Designing a minibinder against UPF0250 protein GNH96_02860

The target is UPF0250 protein GNH96_02860 from Methylococcus.

Target sequence: MSLDELLDFPCEFPIKVFGSAEGGFAASVEAAVRLAAPELEEVSVTVRASGGGRFVAVTVTITASSQAQIEAIYGRIGTLPGVLMVL

Starting binder: NKFKMSLEEVLEMFRAFFPEEAKDEEERERKERLFRVFEKILEEVKSKKLSSDELYTLYLKEYKKLKKDGFSKSDLMWLKGFYRAVKKAIESQ

A model of the two together, with the target as the first chain:
Amino acid sequence: MSLDELLDFPCEFPIKVFGSAEGGFAASVEAAVRLAAPELEEVSVTVRASGGGRFVAVTVTITASSQAQIEAIYGRIGTLPGVLMVL
Amino acid sequence: NKFKMSLEEVLEMFRAFFPEEAKDEEERERKERLFRVFEKILEEVKSKKLSSDELYTLYLKEYKKLKKDGFSKSDLMWLKGFYRAVKKAIESQ
Repeated sequence: MSLDELLDFPCEFPIKVFGSAEGGFAASVEAAVRLAAPELEEVSVTVRASGGGRFVAVTVTITASSQAQIEAIYGRIGTLPGVLMVL
Repeated sequence: NKFKMSLEEVLEMFRAFFPEEAKDEEERERKERLFRVFEKILEEVKSKKLSSDELYTLYLKEYKKLKKDGFSKSDLMWLKGFYRAVKKAIESQ
């Protein structure tokens, strides 16, 4: 991991996931987050579709408890079908 | 995960989601310039059939130039995202 800085946990952490606009993508992203971090209580999910409707941007905002938790979530999201990019 | 994007689809996705809202003219000009960098990278990859290593070298050159010119951390993260998406497209054939 880069030397992007120390986070003070717990903290609000937005995860941006870009993918195809196939049905169920946002639900799959949320499920992946919850599987990777079953201790999470609240998860905020927002979805933006592209103007042409081909792509979606899903933002999952969590209260992150550790760097390891964030990395586990990122790893699980990366295995999902339809994921084009994760920020 | 077998989903893959063509180089043109990468640019289309970035055009759809790259934030173009700006609070003043200088910020707007920086965002427009950043998007032209995306287009430039794509054109070089296509015309010169760049390898992943050559793409990385080009990406670093652009990253350093934009950072020197005061582009925000957020702008530079978008450039990094673009680089990663293009690399994935190249490696997918």

All structures and binding outcomes here are computed predictions, and none has been measured.

1. In the starting binder, Glu9 and Glu12 form salt bridges with target Arg54, while Phe17 lies across target Phe18, Arg48 to Ser50 and Phe55 to Ala57. Would ordering Glu9 to Lys, Glu12 to Asp and Phe17 to Ile give us a better binder? Prediction: No, a worse one, so the start stays. No reliable pose emerges. Charge reversal, shorter reach and the missing ring could each contribute.

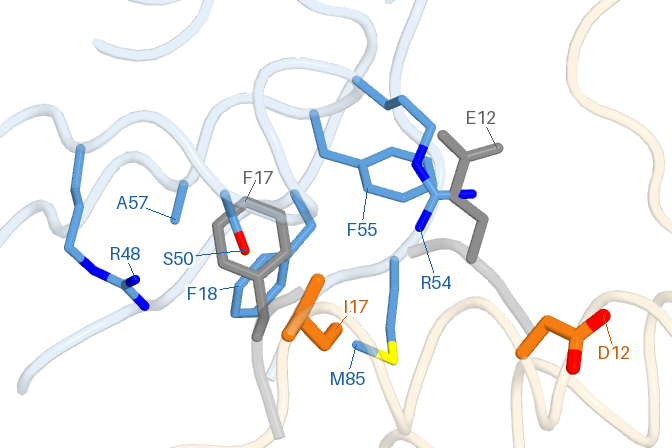
Phe17 to Ile and Glu12 to Asp near target Phe18 and Arg54, with old side chains gray, new ones orange and target residues blue. Only one of the repeated predictions is pictured each time, with dashes for its possible hydrogen bonds; some don't hold up in repeat predictions, and the text doesn't count them.

2. Binder Phe3 touches target Ser20, Gly82 and Leu84. Which binds more tightly, the start or a candidate with Phe3 to Trp, Glu9 to Asp and Phe17 to Tyr? Prediction: Neither; they look equivalent, and the start stays. Trp3 reaches target Phe55, Asp9 keeps the salt bridge, and Tyr17 adds hydrogen bonds to the target backbone. Conserving rings and charge probably preserves the fit.

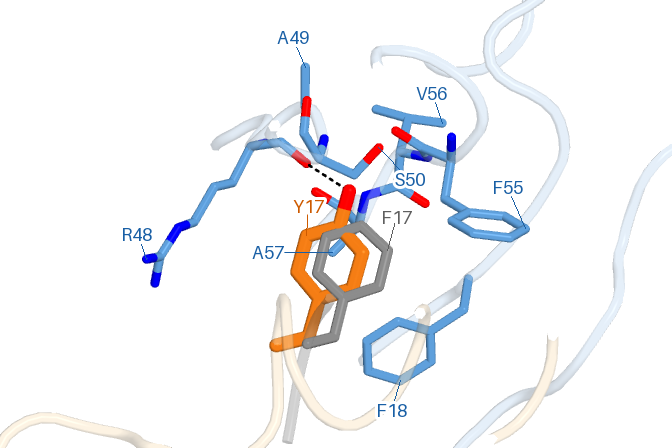
Phe17 to Tyr among target Phe18, Arg48 and Phe55.

3. Binder Lys2, in a loop, has no lasting target contact. Would Lys2 to Phe make the binder better? Prediction: Probably not; it looks unchanged, and Lys2 stays. The ring finds no steady partner either.

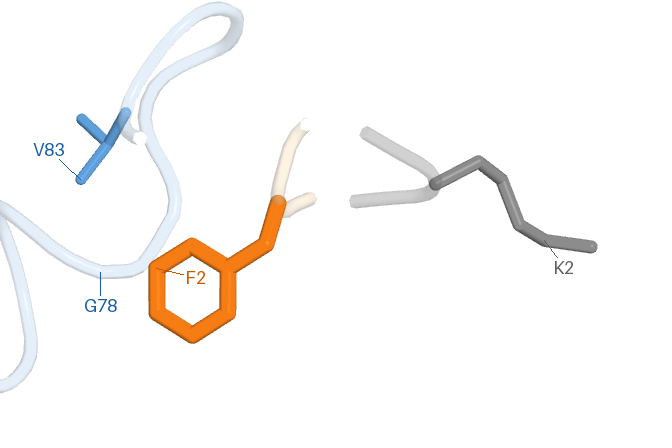
Lys2 to Phe near target Gly78 and Val83.

4. Binder Phe14 rests on target Met85, while Glu9 and Phe17 hold their original contacts. Glu9 to Asp, Phe14 to Met and Phe17 to Val: keep or toss? Prediction: Toss; binding worsens. The candidate cannot be placed confidently. Asp9 is tolerated in candidate 2, so suspicion falls on the lost rings.

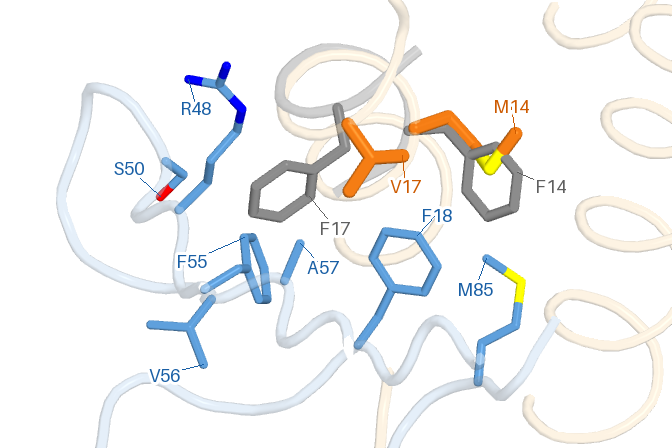
Phe17 to Val and Phe14 to Met, overlaid on the earlier pose near target Phe18 and Met85.

5. Binder Asn1 hydrogen-bonds to the backbone of target Leu80, and binder Met13 nestles against target Phe55, Leu84 and Met85. Would ordering Asn1 to Val, Glu9 to Ala and Met13 to Gln improve on what we have? Prediction: No, binding is worse. The pose is uncertain, but removing a salt bridge and putting an amide on a greasy patch are plausible costs.

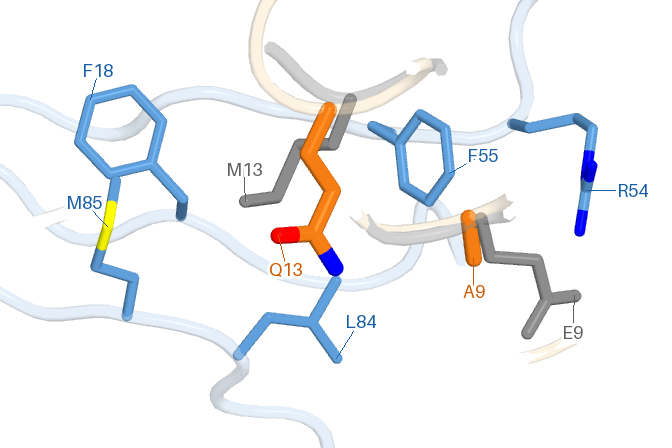
Met13 to Gln and Glu9 to Ala, overlaid on the earlier pose near target Arg54, Phe55 and Leu84.

6. Asn1 to Gln lengthens the binder amide that reaches target Leu80. Does this candidate or the start bind more tightly? Prediction: Neither, so Asn1 stays. Gln1 only grazes target Gly82, suggesting that the original hydrogen bond matters little.

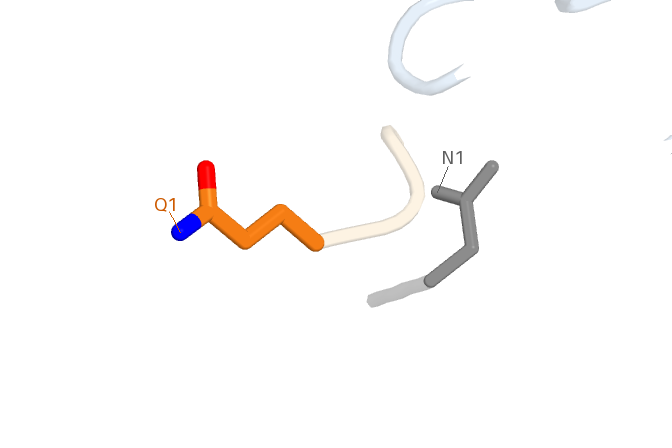
Asn1 to Gln, with no target residue near enough to draw.

7. Glu12, in the binder's first helix, meets target Arg54 and Phe55. Would Glu12 to Phe make the binder better? Prediction: Probably not; it looks worse. No dependable pose appears. A bulky, uncharged ring is presumably a poor replacement for an acid facing arginine.

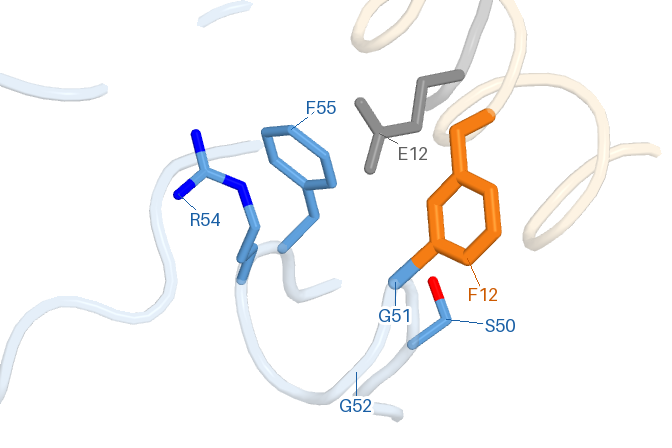
Glu12 to Phe beside target Arg54 and Phe55.

8. Return to binder Asn1 and its hydrogen bond to target Leu80. Asn1 to Val alone: keep or toss? Prediction: Either; binding is unaffected, and the start stays. Val1 touches target Pro81, and binder Lys73 meets target Asp4. Candidate 5 therefore probably suffers from its other substitutions.

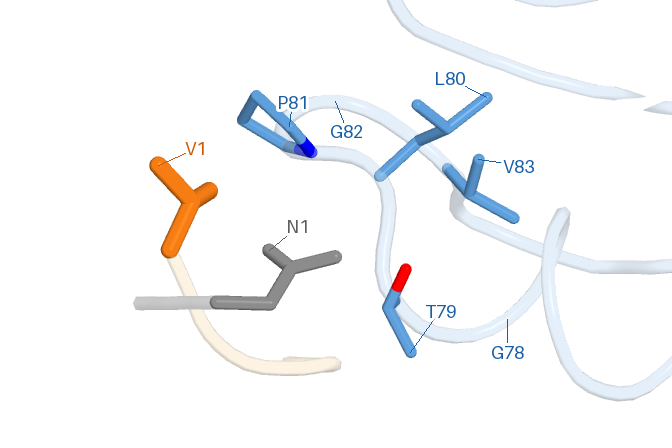
Asn1 to Val near target Leu80 and Pro81.

9. Binder Met5 touches target Phe55 and Leu84, binder Tyr63 has no steady contact, and binder Lys88 brushes target Val83 and Leu84. Would ordering Met5 to Ile, Tyr63 to Arg and Lys88 to Arg give us a better binder? Prediction: Yes, and it becomes the best design so far. Ile5 retains target Phe55, while Arg88 leans on target Leu84 and hydrogen-bonds to the Val83 backbone. Binder Glu9 and Met77 gain packing as Glu12 loses its contacts. Arginine's new bond may help, but no substitution is isolated.

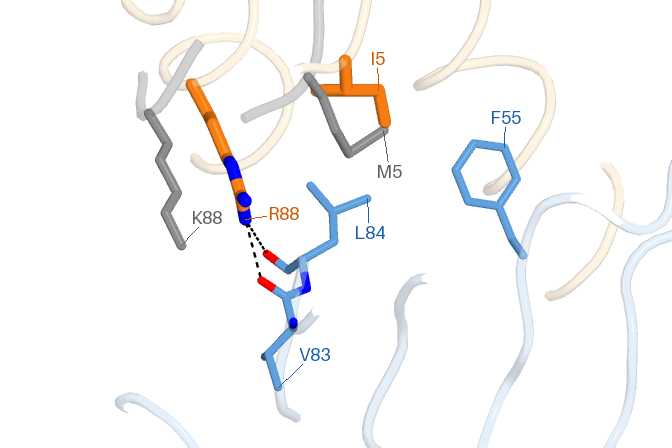
Met5 to Ile and Lys88 to Arg beside target Phe55, Val83 and Leu84.

10. Binder Phe3 now touches target Gly19, Ser20, Phe55, Gly82 and Leu84, and binder Phe14 still meets target Met85. Which binds more tightly, the best design so far or a candidate adding Phe3 to Glu and Phe14 to Leu? Prediction: The candidate, by far; both substitutions carry forward. In a shifted pose, Glu3 touches target Pro81 and hydrogen-bonds to the Gly82 backbone. Binder Leu14 retains target Met85, and binder Glu12 regains target Arg54 and Phe55. The benefit may come from this reseating as a whole.

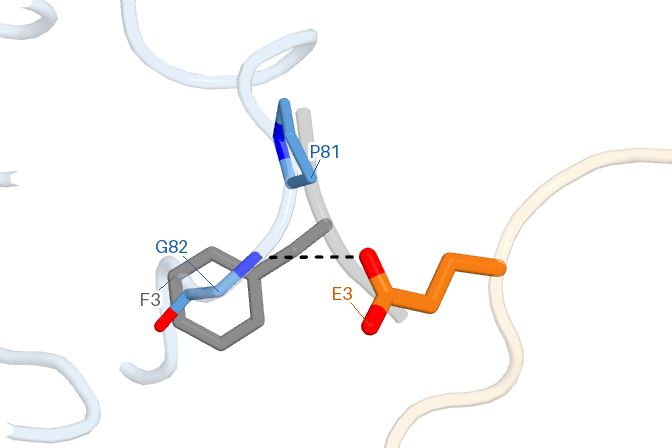
Phe3 to Glu beside target Pro81 and Gly82.

11. Binder Glu12 again pairs with target Arg54. In the binder's fourth helix, Trp78 covers target Phe18, Met85 and Leu87, and Ala85 touches target Met85. Would Glu12 to Met, Trp78 to Ala and Ala85 to Val make the binder better? Prediction: Probably not; it looks far worse. The pose moves, Val85 keeps its contact, and Met12 and Ala78 find no steady partners. Both salt bridges to target Arg54 vanish, which probably contributes.

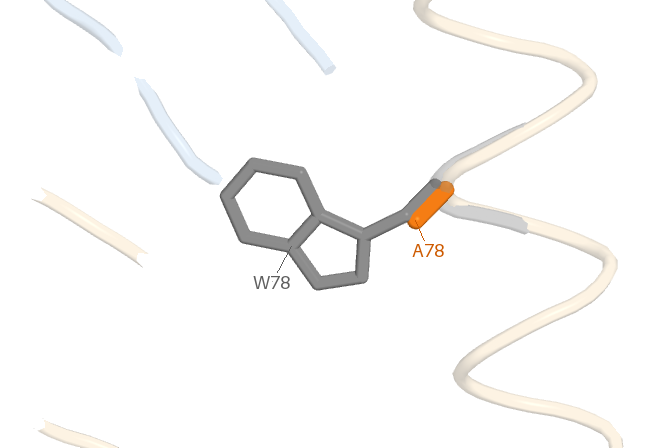
Trp78 to Ala, with no target residue within drawing range.

12. Binder Phe17 still spans the target strands around Phe18 and Phe55, and binder Phe82 skims target Met85. Phe17 to Gln with Phe82 to Tyr: keep or toss? Prediction: Toss; binding worsens greatly. Gln17 hydrogen-bonds to target Arg48 and Ser50 but covers less, and Tyr82 merely brushes target Leu87. The pose shifts and binder Glu9 loses its salt bridge. New polar bonds apparently cannot replace broad aromatic packing.

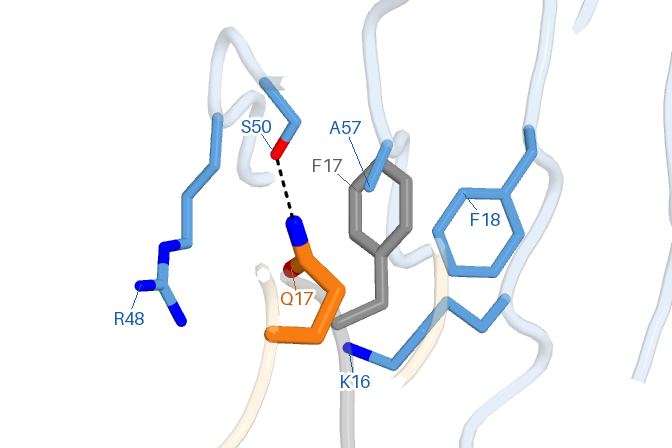
Phe17 to Gln among target Phe18, Arg48 and Ser50.

13. Next to binder Phe17, Ala16 lightly touches target Ser50 and Phe55. Would ordering Ala16 to Asp with Phe17 to Lys give us a better binder? Prediction: No, a far worse one. Asp16 forms a salt bridge with target Arg54, but the binder moves and Lys17 hardly reaches target Phe18. Losing the ring is again the likely cost.

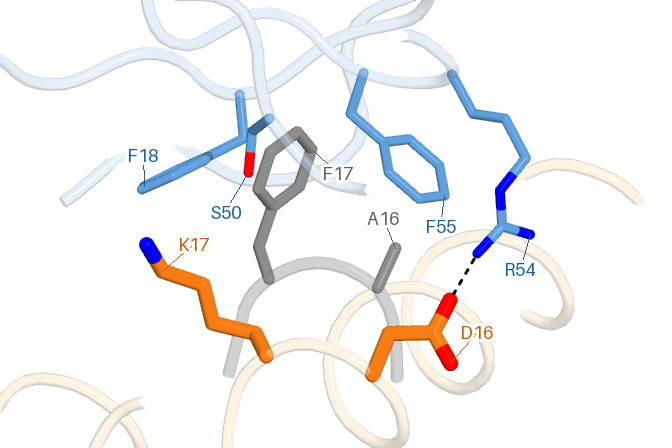
Phe17 to Lys and Ala16 to Asp near target Phe18 and Arg54.

14. Binder Val10 touches target Leu84, binder Glu12 pairs with target Arg54, and binder Phe82 grazes target Met85. Which binds more tightly, the best design so far or a candidate with Val10 to Leu, Glu12 to Leu and Phe82 to His? Prediction: The best design so far, by a wide margin. Without a trustworthy pose the cause is unclear, though losing Glu12 is a recurring suspect.

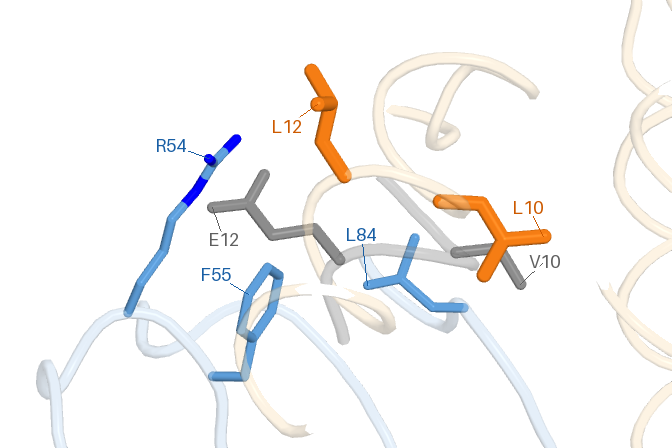
Glu12 to Leu and Val10 to Leu, overlaid on the earlier pose near target Arg54, Phe55 and Leu84.

15. Binder Trp78 still lies against target Phe18, Met85 and Leu87. Would Trp78 to Ser make the binder better? Prediction: Probably, yes; this becomes the best design so far. Ser78 hydrogen-bonds to target Lys16 and still touches target Leu87. As the pose shifts, binder Ile5, Ala16 and Phe18 gain packing, although Leu14 leaves target Met85. A small polar residue may let the binder settle differently, so lost bulk alone seems unlikely to explain candidate 11.

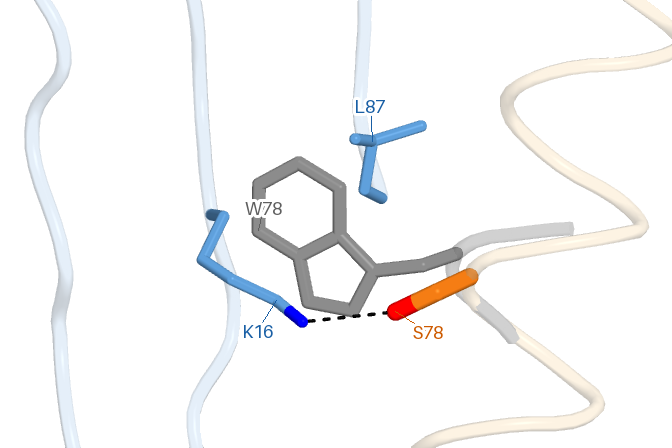
Trp78 to Ser beside target Lys16 and Leu87.

16. Binder Glu9 pairs with target Arg54 and rests on target Phe55. Glu9 to Arg: keep or toss? Prediction: Toss; binding worsens sharply. Arg9 keeps the packing but brings positive charge close to target Arg54. Repulsion may drive the accompanying shift, in which binder Ser78 loses its hydrogen bond.

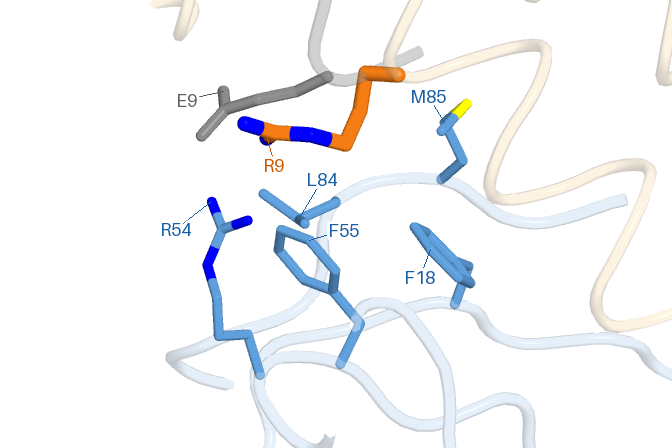
Glu9 to Arg near target Arg54 and Phe55.

17. Binder Lys2 still lacks a steady partner. Would ordering Lys2 to Phe now give us a better binder? Prediction: No, an equivalent one, so Lys2 stays. This time the ring reaches target Gly78, Val83 and Val86, but binder Ser78 loses its bond to target Lys16, perhaps cancelling the gain.

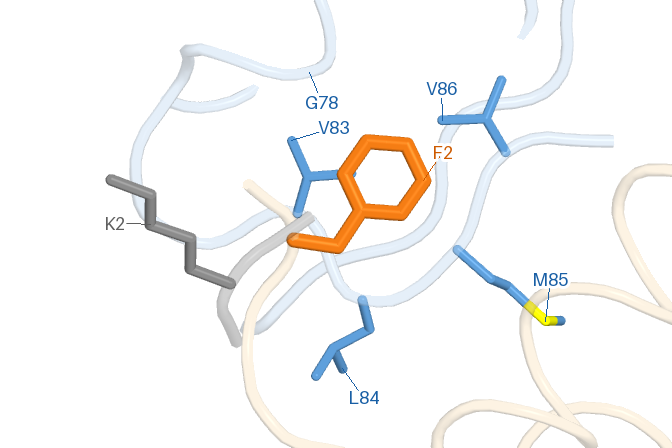
Lys2 to Phe among target Gly78, Val83 and Val86.

18. Binder Met77 sits against target Phe13, Ile70 and Tyr74, while binder Lys2 is free and Glu9 pairs with target Arg54. Which binds more tightly, the best design so far or a candidate with Lys2 to Phe, Glu9 to Arg and Met77 to Gln? Prediction: Neither, and nothing carries forward. Arg9 still faces a like charge but hydrogen-bonds to the backbone of target Arg54. Phe2 lies along target Val83, Met85 and Val86, and Gln77 loses target Ile70. The added contacts may offset the repulsion.

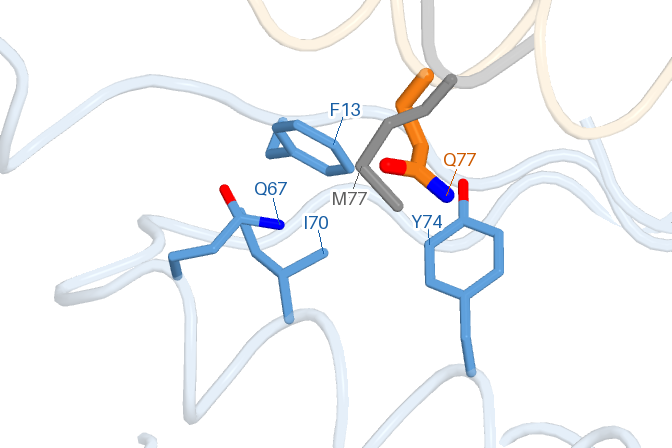
Met77 to Gln near target Phe13, Ile70 and Tyr74.

19. Binder Ala16 touches target Ser50, with binder Glu9 and Met77 placed as before. Would Glu9 to Arg, Ala16 to Met and Met77 to Gln make the binder better? Prediction: Probably not; it looks worse. Met16 spreads over target Ala49, Ser50, Phe55 and Ala57, while binder Phe17 loses part of its footprint, suggesting competition for that surface. Arg9 again faces target Arg54, and Gln77 again lacks target Ile70.

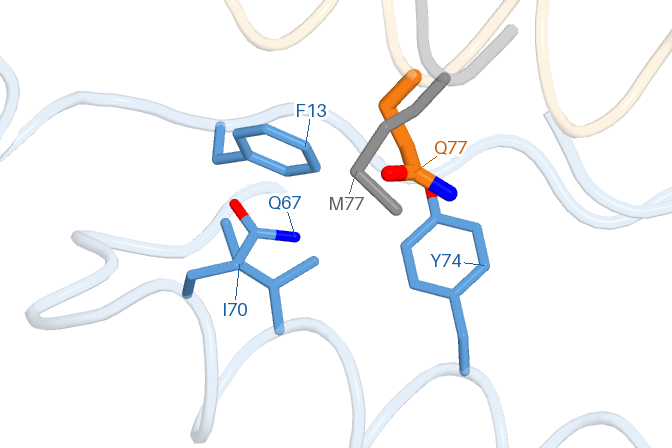
Met77 to Gln with target Phe13, Gln67, Ile70 and Tyr74.

The best design overall is candidate 15, predicted to bind far better than the start, with a confidently modelled interface. It carries Phe3 to Glu, Met5 to Ile, Phe14 to Leu, Tyr63 to Arg, Trp78 to Ser and Lys88 to Arg.

Final binder: NKEKISLEEVLEMLRAFFPEEAKDEEERERKERLFRVFEKILEEVKSKKLSSDELYTLYLKERKKLKKDGFSKSDLMSLKGFYRAVKRAIESQ

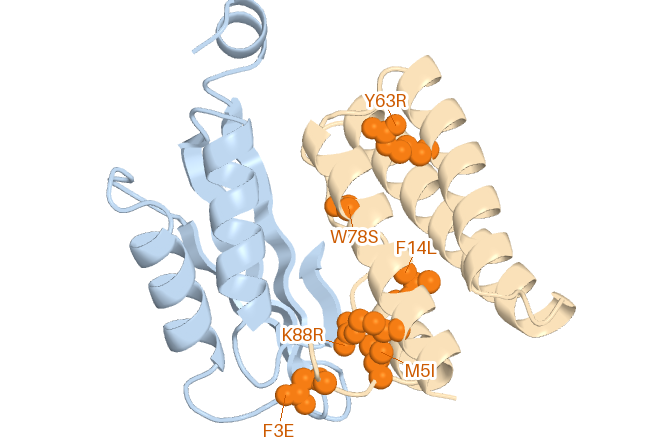
The final complex, with the target pale blue, the binder pale orange and the substituted side chains as orange spheres.

So what does this target want? The predictions favor an aromatic ring at binder position 17, spread over the strands bearing target Phe18, Arg48 and Phe55, and a hydrophobic residue at binder position 13 against target Phe55, Leu84 and Met85. Both conclusions rest on combined substitutions. They also favor acids at binder positions 9 and 12, facing target Arg54, a preference that single substitutions support.

Around this center, the favored design offers a small polar Ser78 and an acidic Glu20 to target Lys16, and a hydrophobic Met77 to target Phe13, Ile70 and Tyr74. Its Glu3 and Arg88 hydrogen-bond to the target backbone at Gly82 and Leu84. Of these five binder residues, only Ser78 is tested alone.

On the binder, the predictions argue against nonaromatic residues at 17, hydrophobic ones at 12, uncompensated positive charge at 9 and, more tentatively, a polar residue at 13 or bulk at 16. Extra contacts at binder positions 1 and 2 bring no predicted gain by themselves.